# Side-chain changes at a nanobody interface with a bacterial transglycosylase

A largely helical surface that mixes aliphatic side chains, aromatic rings and charged groups poses a problem of both shape and polarity. A binder has to cover the nonpolar parts closely while leaving the polar groups either paired or in contact with water. Here such a site, on a bacterial transglycosylase, was the target for a series of nanobody (VHH) variants. All structures were computed, and every verdict on binding came from a prediction rather than a measurement.

Target sequence: MSKILAACLMLAAQTYSVPPAVMLGILQVEGGNVGQQVKNTNGTYDLGPMQINTIWIPQLADYWGVDNGTAARWVRDDACTNMGVAAWILRGHIDQSGSLSTAIAHYHSKTPSKGYGYRAKVVESMRKNGLIKSASR

Starting nanobody: QLQLVESGGGLVQAGGSLRLSCTASGRLKTMGWFRQGPGKEREFVALISTRVGVTYYADSVKGRFTISRDNAKNTLYLQMNSLKSEDTAVYYCAAARPLTFNSDLYLYWGKGTRVTVSS

Predicted starting complex, target first:
């Protein structure tokens, strides 16, 4: 992980009061890169390191006072913007559900079969990277 | 239109200190300082998230510069200590909506204030 991307992750996590370890786990599972754009079957795209879905772009553009194209380019191409949006999304899910565990699932999908599988991947990534302890002691 | 006005620049000897101010015409969400030295590209110096007060500094100024704010006065400050000749630059106050140190995403800029550090 680049020095710039790591700094953006920490800044985003602090700003939105979300655990940096969870942000890192999501980043590892998403596996995206700055500048990346991945087309989904429903016509949306996933953007940048945290794979932010373009369904969020109209709201972000309105909030930032820019057009949708500019907002999408910022999210896709600017590491700190991407991480900040990811943290903002995760914070929203935490607030909606009252649960970090549920929020991790909802970051990917509110469909339980999809979201729970995703959460399992994120938690395993955190365990493999030493961000959480094994319970098997 | 958000307006930003810098002040406090001047001539200072190496090792000295200077405090820059930036007065804003309204409440800002993300604010930062950038600088442009002679013959160089504009570079990030420091930012502050005005809502929660989280700060971030470029490596070249960390430990020497402190960004702060006074929300009642809509004023941003940059305290510059232990100044070096390489700190010579025009310093710009700027504001952005997203949390970033990329100057391209800052939509509001002051006209700048010059800081000259003599050896």
């Amino acid at each position: 992980m680049s020095k710039i991307l790591a700094a953006c992750l920490m800044l985003a996590a602090q700003t939105y009061s979300v655990p940096p370890a969870v942000m890192l786990g999501i980043l590892q599972v998403e596996g995206g890169n700055v500048g990346q754009q991945v087309k989904n079957t429903n016509g949306t795209y996933d953007l940048g390191p945290m794979q932010i879905n373009t369904i969020w772009i109209p709201q972000l553009a309105d909030y930032w006072g820019v057009d949708n194209g500019t907002a999408a380019r910022w999210v896709r191409d600017d590491a700190c913007t991407n991480m900040g949006v990811a943290a903002w999304i995760l914070r929203g899910h935490i607030d909606q559900s009252g649960s970090l565990s549920t929020a991790i699932a909802h970051y990917h999908s509110k469909t339980p079969s999809k979201g729970y599988g995703y959460r399992a991947k994120v938690v395993e990534s955190m365990r493999k990277n030493g961000l959480i302890k094994s319970a098997s002691r | 239109q958000l307006q930003l006005v810098e002040s406090g620049g001047g001539l200072v000897q190496a090792g000295g200190s200077l405090r820059l101010s930036c007065t804003a015409s309204g409440r800002l969400k993300t604010m930062g300082w950038f600088r442009q030295g002679p013959g160089k590209e504009r570079e990030f110096v420091a930012l502050i998230s005005t809502r929660v007060g989280v700060t971030y500094y470029a490596d070249s100024v960390k430990g020497r510069f402190t960004i702060s704010r006074d929300n009642a006065k809509n004023t941003l400050y940059l305290q510059m200590n232990s100044l070096k000749s390489e700190d010579t630059a025009v310093y710009y106050c700027a504001a952005a909506r997203p949390l970033t140190f990329n100057s391209d995403l800052y939509l509001y800029w002051g006209k700048g204030t010059r800081v000259t550090v003599s050896s």

Residues were numbered sequentially along each chain, not by an antibody convention. Each trial made one change to the incumbent, the best nanobody up to that point, and was judged against it.

## The aromatic patch and its rim

Trial 1 introduced L105W where binder Leu105 rested against target Trp74 and Asp78. Predicted affinity decreased sharply, and the starting design remained the incumbent. The variant could not be placed reliably on the target, so its contacts were unknown. An indole may have been too large for the space that leucine occupied.

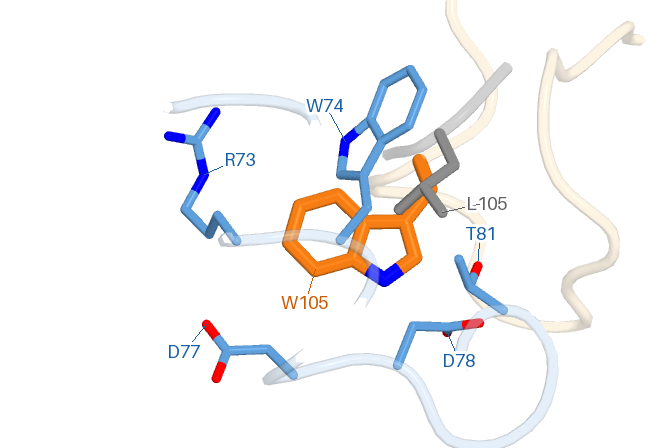
L105W is shown near target Trp74, Asp78 and Thr81, with the old side chain in gray, the new one in orange and target residues in blue. These views use one predicted model apiece and draw its polar contacts as dashes; the text follows the consensus of the predictions, so the two can differ.

In trial 2, P98G removed a proline ring that lay against target Trp64, Trp74 and Thr81. The change was predicted to impair binding severely and was discarded. No dependable bound arrangement emerged. Proline restricts the backbone whereas glycine frees it, so this binder loop may have become too mobile to hold its shape.

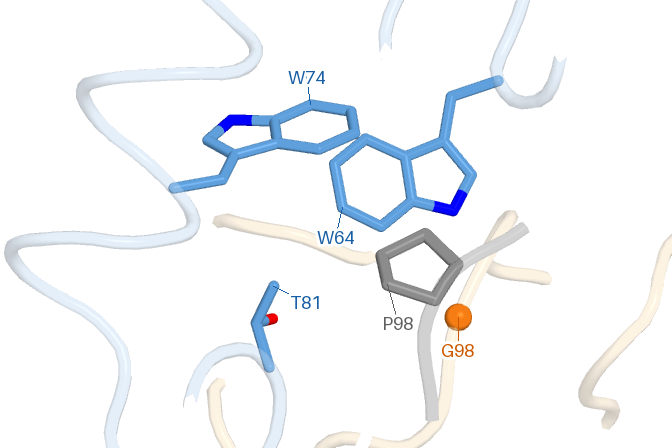
P98G is shown with target Trp64, Trp74 and Thr81.

Trial 3 tested K29R at a binder lysine that touched target Tyr63. Predicted affinity was essentially unchanged, and lysine stayed. Arginine preserved the contact and added a hydrogen bond to the same tyrosine. Such a bond competes with hydration, which may explain why it brought no net benefit.

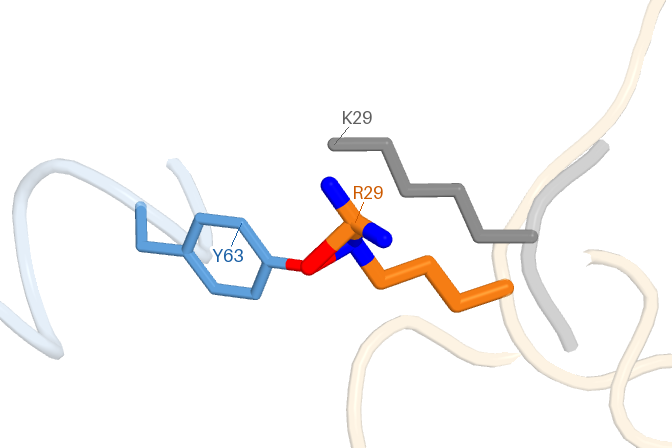
K29R is shown beside target Tyr63.

## The aliphatic helix face and target Asp78

The change in trial 4, L99H, replaced a leucine in contact with target Leu11 and Thr15. It was predicted to impair binding and was not kept. Histidine reached only Thr15, and binder Val52 lost its own contact with that threonine. A flat, polar imidazole was probably a poor substitute for an aliphatic group next to the target's leucine.

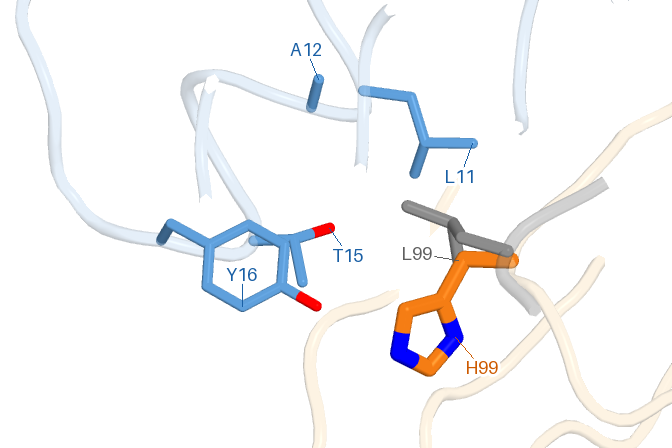
L99H is shown with target Leu11, Ala12, Thr15 and Tyr16.

Binder Phe101 lay against target Cys8 and Cys80, and trial 5's neighbouring site, binder Asn102, formed a hydrogen bond with target Asp78. The trial changed only the asparagine, through N102W. A large decrease in predicted affinity followed, leaving the incumbent in place. The modelled complex was too uncertain to interpret, but a bulky indole plausibly could not reproduce the fit and bonding geometry of a small amide.

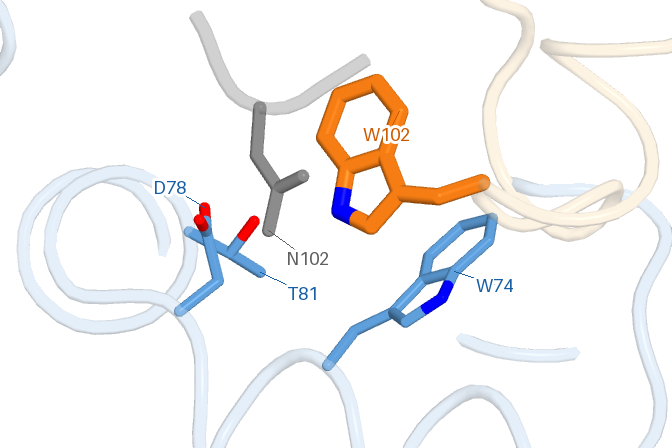
N102W is laid onto the earlier design's pose, near target Trp74, Asp78 and Thr81.

Trial 6 made F101W, enlarging the ring that touched target Cys8 and Cys80. Predicted affinity decreased, so phenylalanine was retained. Tryptophan still met both cysteines and also reached target Ala7 and Leu11. The contacts alone did not explain the loss, although the larger ring may have kept the rest of the loop from seating well.

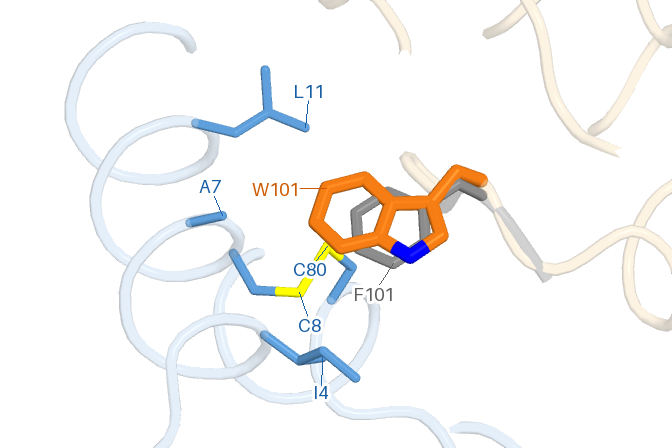
F101W is shown among target Ala7, Cys8, Leu11 and Cys80.

With N102L, trial 7 exchanged the asparagine bonded to target Asp78 for a nonpolar residue of similar size. This was predicted to impair binding greatly, and the change was dropped. No trustworthy pose was obtained. Because leucine fared as poorly as tryptophan, bulk alone was an unlikely cause. The amide probably mattered in this design, either as a partner for the carboxylate or in shaping the loop.

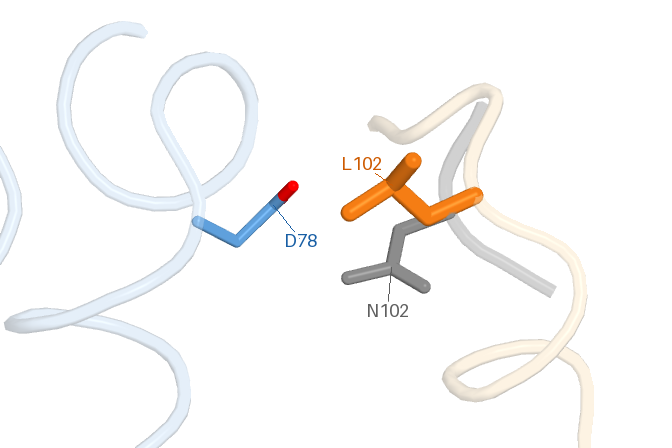
N102L is shown next to target Asp78.

## The target's tryptophan pair

Trial 8 introduced R97P at a binder arginine that leaned on target Trp64. Predicted affinity increased markedly, and the variant became the incumbent. Binder Pro97 touched both target Trp64 and Trp74. Proline rings pack well against aromatic faces, and consecutive prolines leave a backbone little freedom, so the gain may have combined better packing with a more preorganized loop.

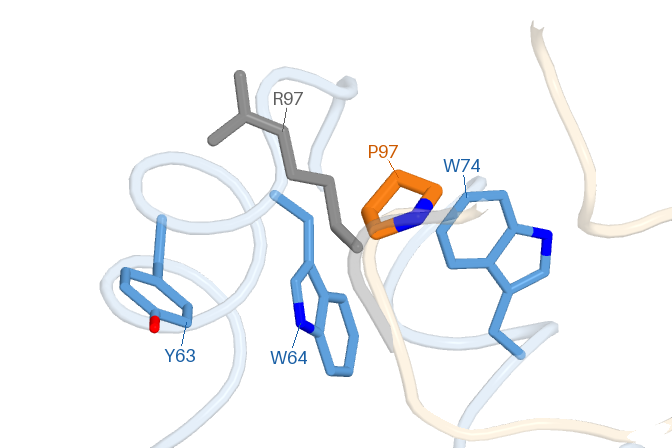
R97P is shown with target Tyr63, Trp64 and Trp74.

Trial 9 applied P98G to the new incumbent, in which binder Pro98 still met target Trp64, Trp74 and Thr81. Predicted affinity stayed about level, and the incumbent was retained. Glycine made no persistent contact with the target. Binder Lys29 also lost its packing and hydrogen bond with target Tyr63, and binder Tyr56 parted from target Leu11. The contrast with trial 2 suggested that binder Pro97 now supplied enough rigidity and tryptophan contact to make glycine tolerable next door.

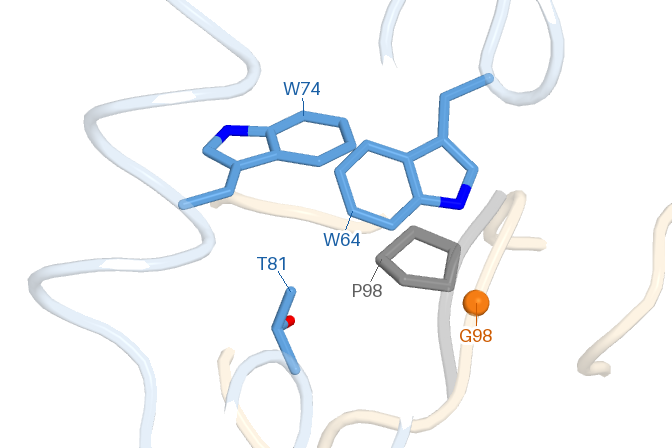
P98G is shown facing target Trp64, Trp74 and Thr81.

## The surface around target Leu11

In trial 10, F101M replaced a ring that by then contacted target Ala7, Cys8, Leu11 and Cys80. The change was predicted to improve binding and was carried forward with R97P. Methionine only grazed target Ala7, Cys8 and Cys80, but binder Leu99 gained packing against target Ala12 and a backbone hydrogen bond to target Thr81. A slimmer, flexible side chain probably let the adjacent loop settle closer, a reading consistent with the penalty for tryptophan at this position.

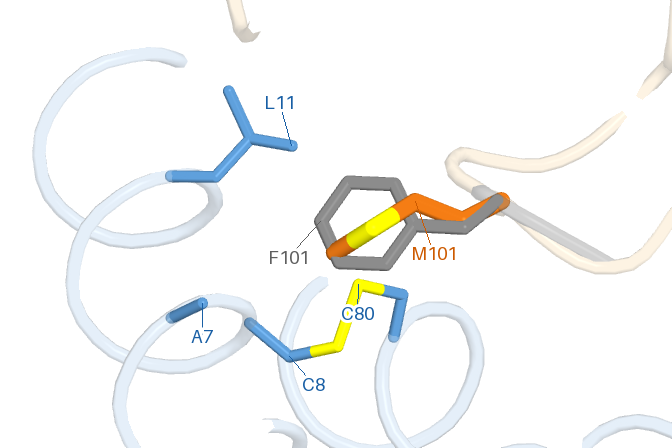
F101M is shown with target Ala7, Cys8, Leu11 and Cys80.

Trial 11 examined V54L, lengthening a side chain that spanned target Leu11, Gln14 and Thr15. There was no appreciable shift in predicted affinity, and valine was kept. Leucine touched only Gln14, while binder Leu99 lost its contact with target Ala12 and its backbone hydrogen bonding to target Thr81. Why these losses cost so little was not evident from the contacts.

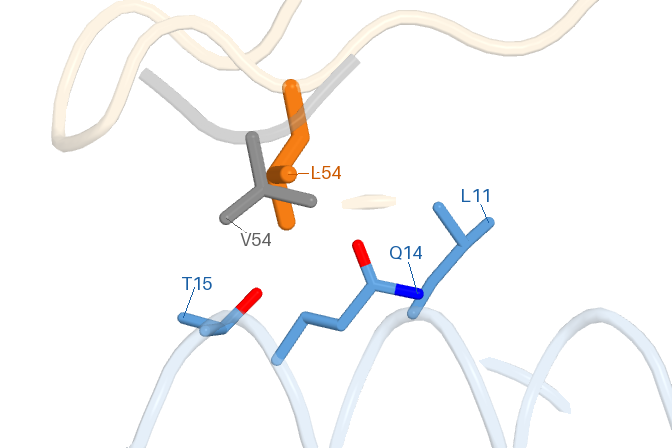
V54L is shown alongside target Leu11, Gln14 and Thr15.

## The surroundings of target Thr81 and Thr15

Trial 12 made P98L at the proline set against target Trp64, Trp74 and Thr81. Predicted affinity decreased, and the change was rejected. Leucine touched the same residues, and binder Asn102 regained a hydrogen bond to target Asp78 that the incumbent lacked. However, binder Leu99 lost its packing on target Ala12 and its backbone bonding to target Thr81. Leucine may have distorted the loop, although the same losses had been tolerated in trial 11 and were unlikely to be the whole cause.

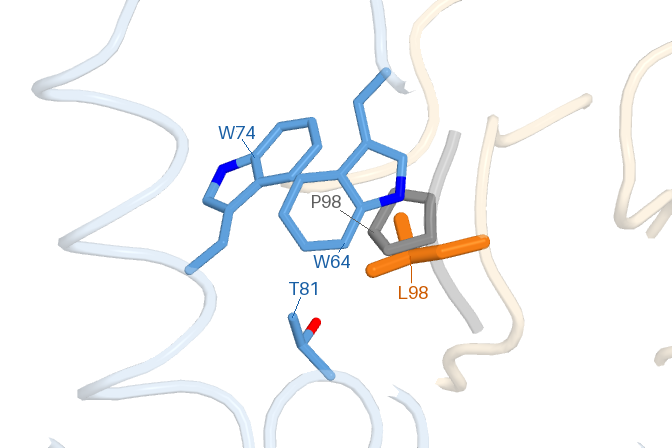
P98L is shown with target Trp64, Trp74 and Thr81.

In trial 13, T100Y altered a binder threonine that was hydrogen-bonded to target Asp78. The substitution was predicted to impair binding drastically, so threonine stayed. The variant had no well-defined position on the target. Both residues carry a hydroxyl, but tyrosine holds it much farther from the backbone, on a rigid ring that probably could not fit while preserving the bond.

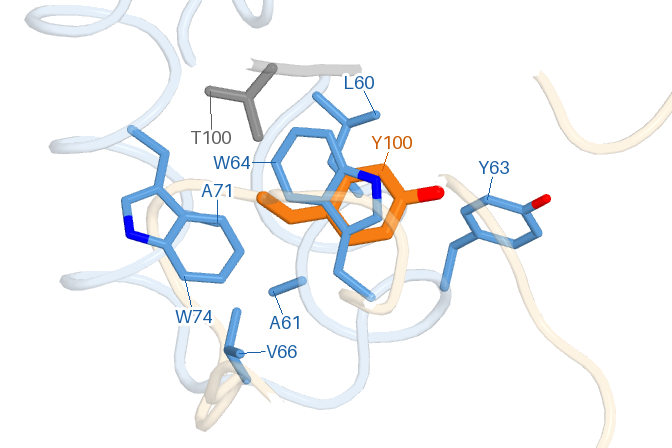
T100Y is laid onto the earlier design's pose, with target Tyr63, Trp64, Val66 and Trp74 among the residues drawn.

Trial 14, P98F, put an aromatic ring in place of the proline touching target Trp64, Trp74 and Thr81. Predicted affinity decreased steeply, and the incumbent stood. New contacts could not be assigned with confidence. Aromatic rings can stack on tryptophans, but this position seemingly offered too little room for one.

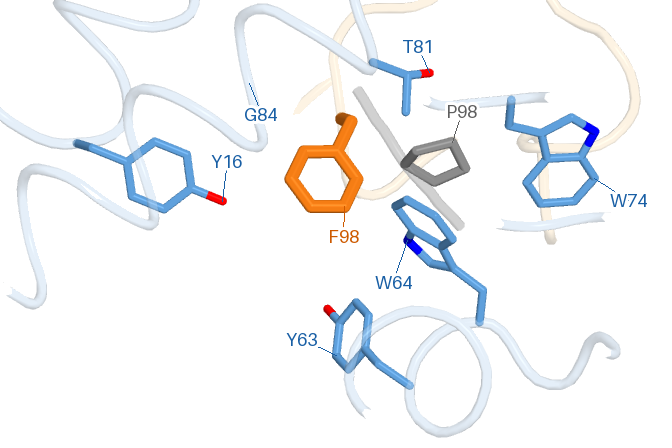
P98F is shown among target Tyr16, Tyr63, Trp64, Trp74 and Thr81.

The same proline, with the same target contacts, was changed by P98Y in trial 15. Tyrosine was predicted to impair binding heavily and was not adopted. Again no reliable complex resulted. The order of glycine, leucine and the aromatics suggested that, with binder Pro97 present, added bulk at position 98 was more costly than the absence of a side chain.

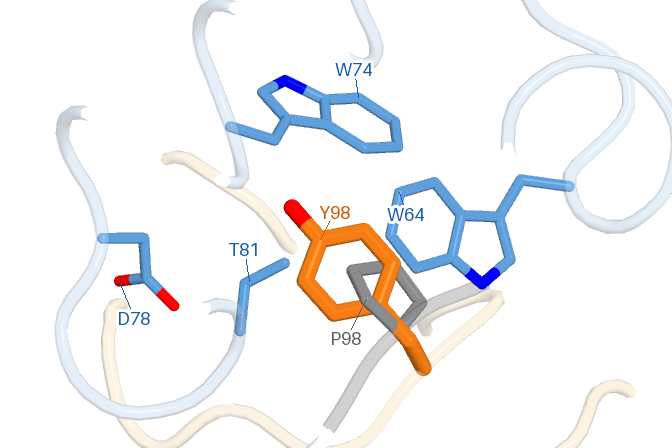
P98Y is shown near target Trp64, Trp74, Asp78 and Thr81.

Trial 16 introduced S49I at a binder serine that sat against target Thr15. Predicted affinity increased, and the change joined R97P and F101M in the incumbent. Isoleucine made only glancing contact with that threonine, while binder Lys29 gained a hydrogen bond to target Tyr16. The benefit was therefore probably indirect, perhaps arising from packing within the nanobody that adjusted its binding face.

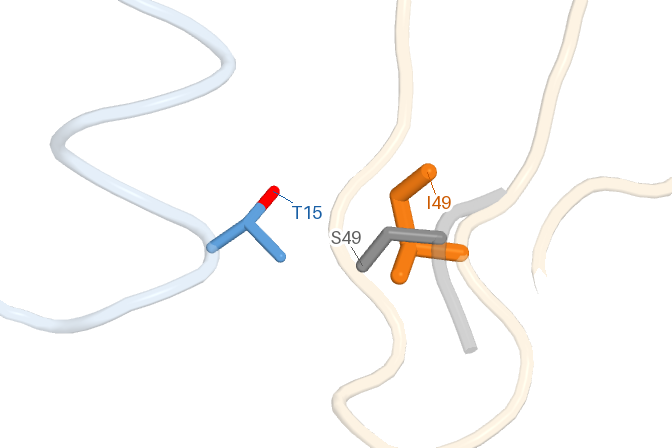
S49I is shown beside target Thr15.

Trial 17 tested P98L in this background, where the proline continued to contact target Trp64, Trp74 and Thr81. The change was predicted to impair binding and was set aside. Leucine kept those partners, but binder Leu99 again lost its backbone hydrogen bonding to target Thr81. The recurrence supported the inference that a larger residue here displaced the neighbouring main chain.

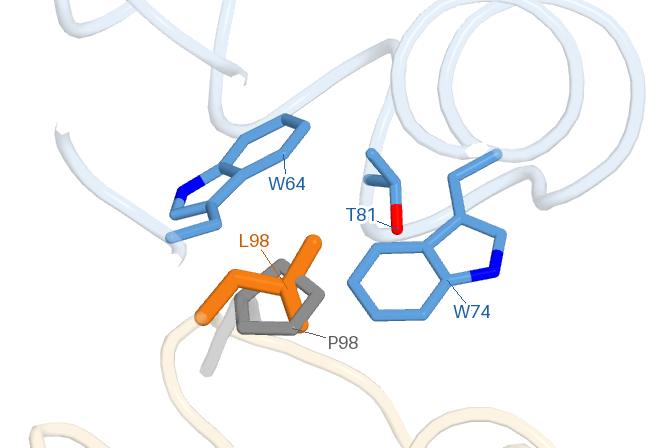
P98L is shown against target Trp64, Trp74 and Thr81.

## The interface as a whole

The best design overall was R97P+F101M+S49I. Its predicted affinity was greatly increased over that of the starting nanobody, and its interface was modelled with confidence.

Final nanobody: QLQLVESGGGLVQAGGSLRLSCTASGRLKTMGWFRQGPGKEREFVALIITRVGVTYYADSVKGRFTISRDNAKNTLYLQMNSLKSEDTAVYYCAAAPPLTMNSDLYLYWGKGTRVTVSS

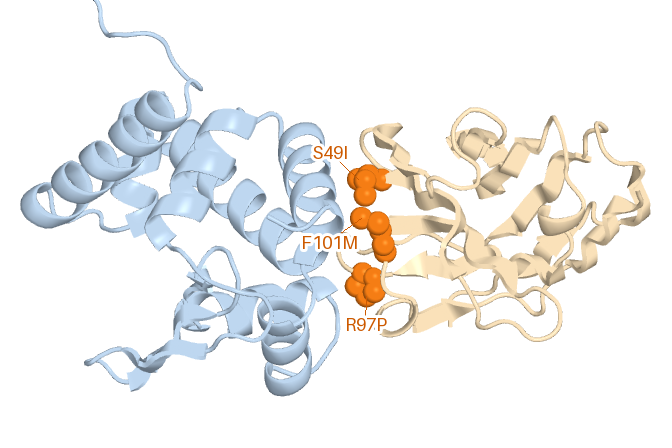
The final complex is shown with the target in pale blue, the binder in pale orange and the side chains that differ from the start as orange spheres.

The predictions favored an interface carried by the binder loop from position 97 to 107. Compact prolines at 97 and 98 covered target Trp64 and Trp74, with binder Leu105 and Leu107 also lying against the latter. An aliphatic residue suited position 99, where leucine met target Leu11, Ala12 and Cys80 and bonded through its backbone to target Thr81. Small polar residues were preferred near target Asp78, namely binder Thr100 and Asn102, although only the threonine retained its hydrogen bond in the final model.

Methionine at binder position 101 and isoleucine at 49 were favored despite little direct contact, apparently because they helped other residues engage. Around this core, binder Leu47, Val52, Val54 and Tyr56 lined the target helix from Ala7 to Thr15, binder Lys29 bonded to target Tyr16, and binder Asp59 formed a salt bridge with target Lys3.

The predictions disfavored leucine and especially aromatics at binder position 98, histidine at 99, tyrosine at 100, tryptophan at 101 or 105, and leucine or tryptophan at 102. Glycine at 98 was tolerated only beside Pro97. Overall, they favored a conformationally restrained loop with modestly sized side chains, nonpolar against the target's tryptophans and helix face and polar beside its aspartate.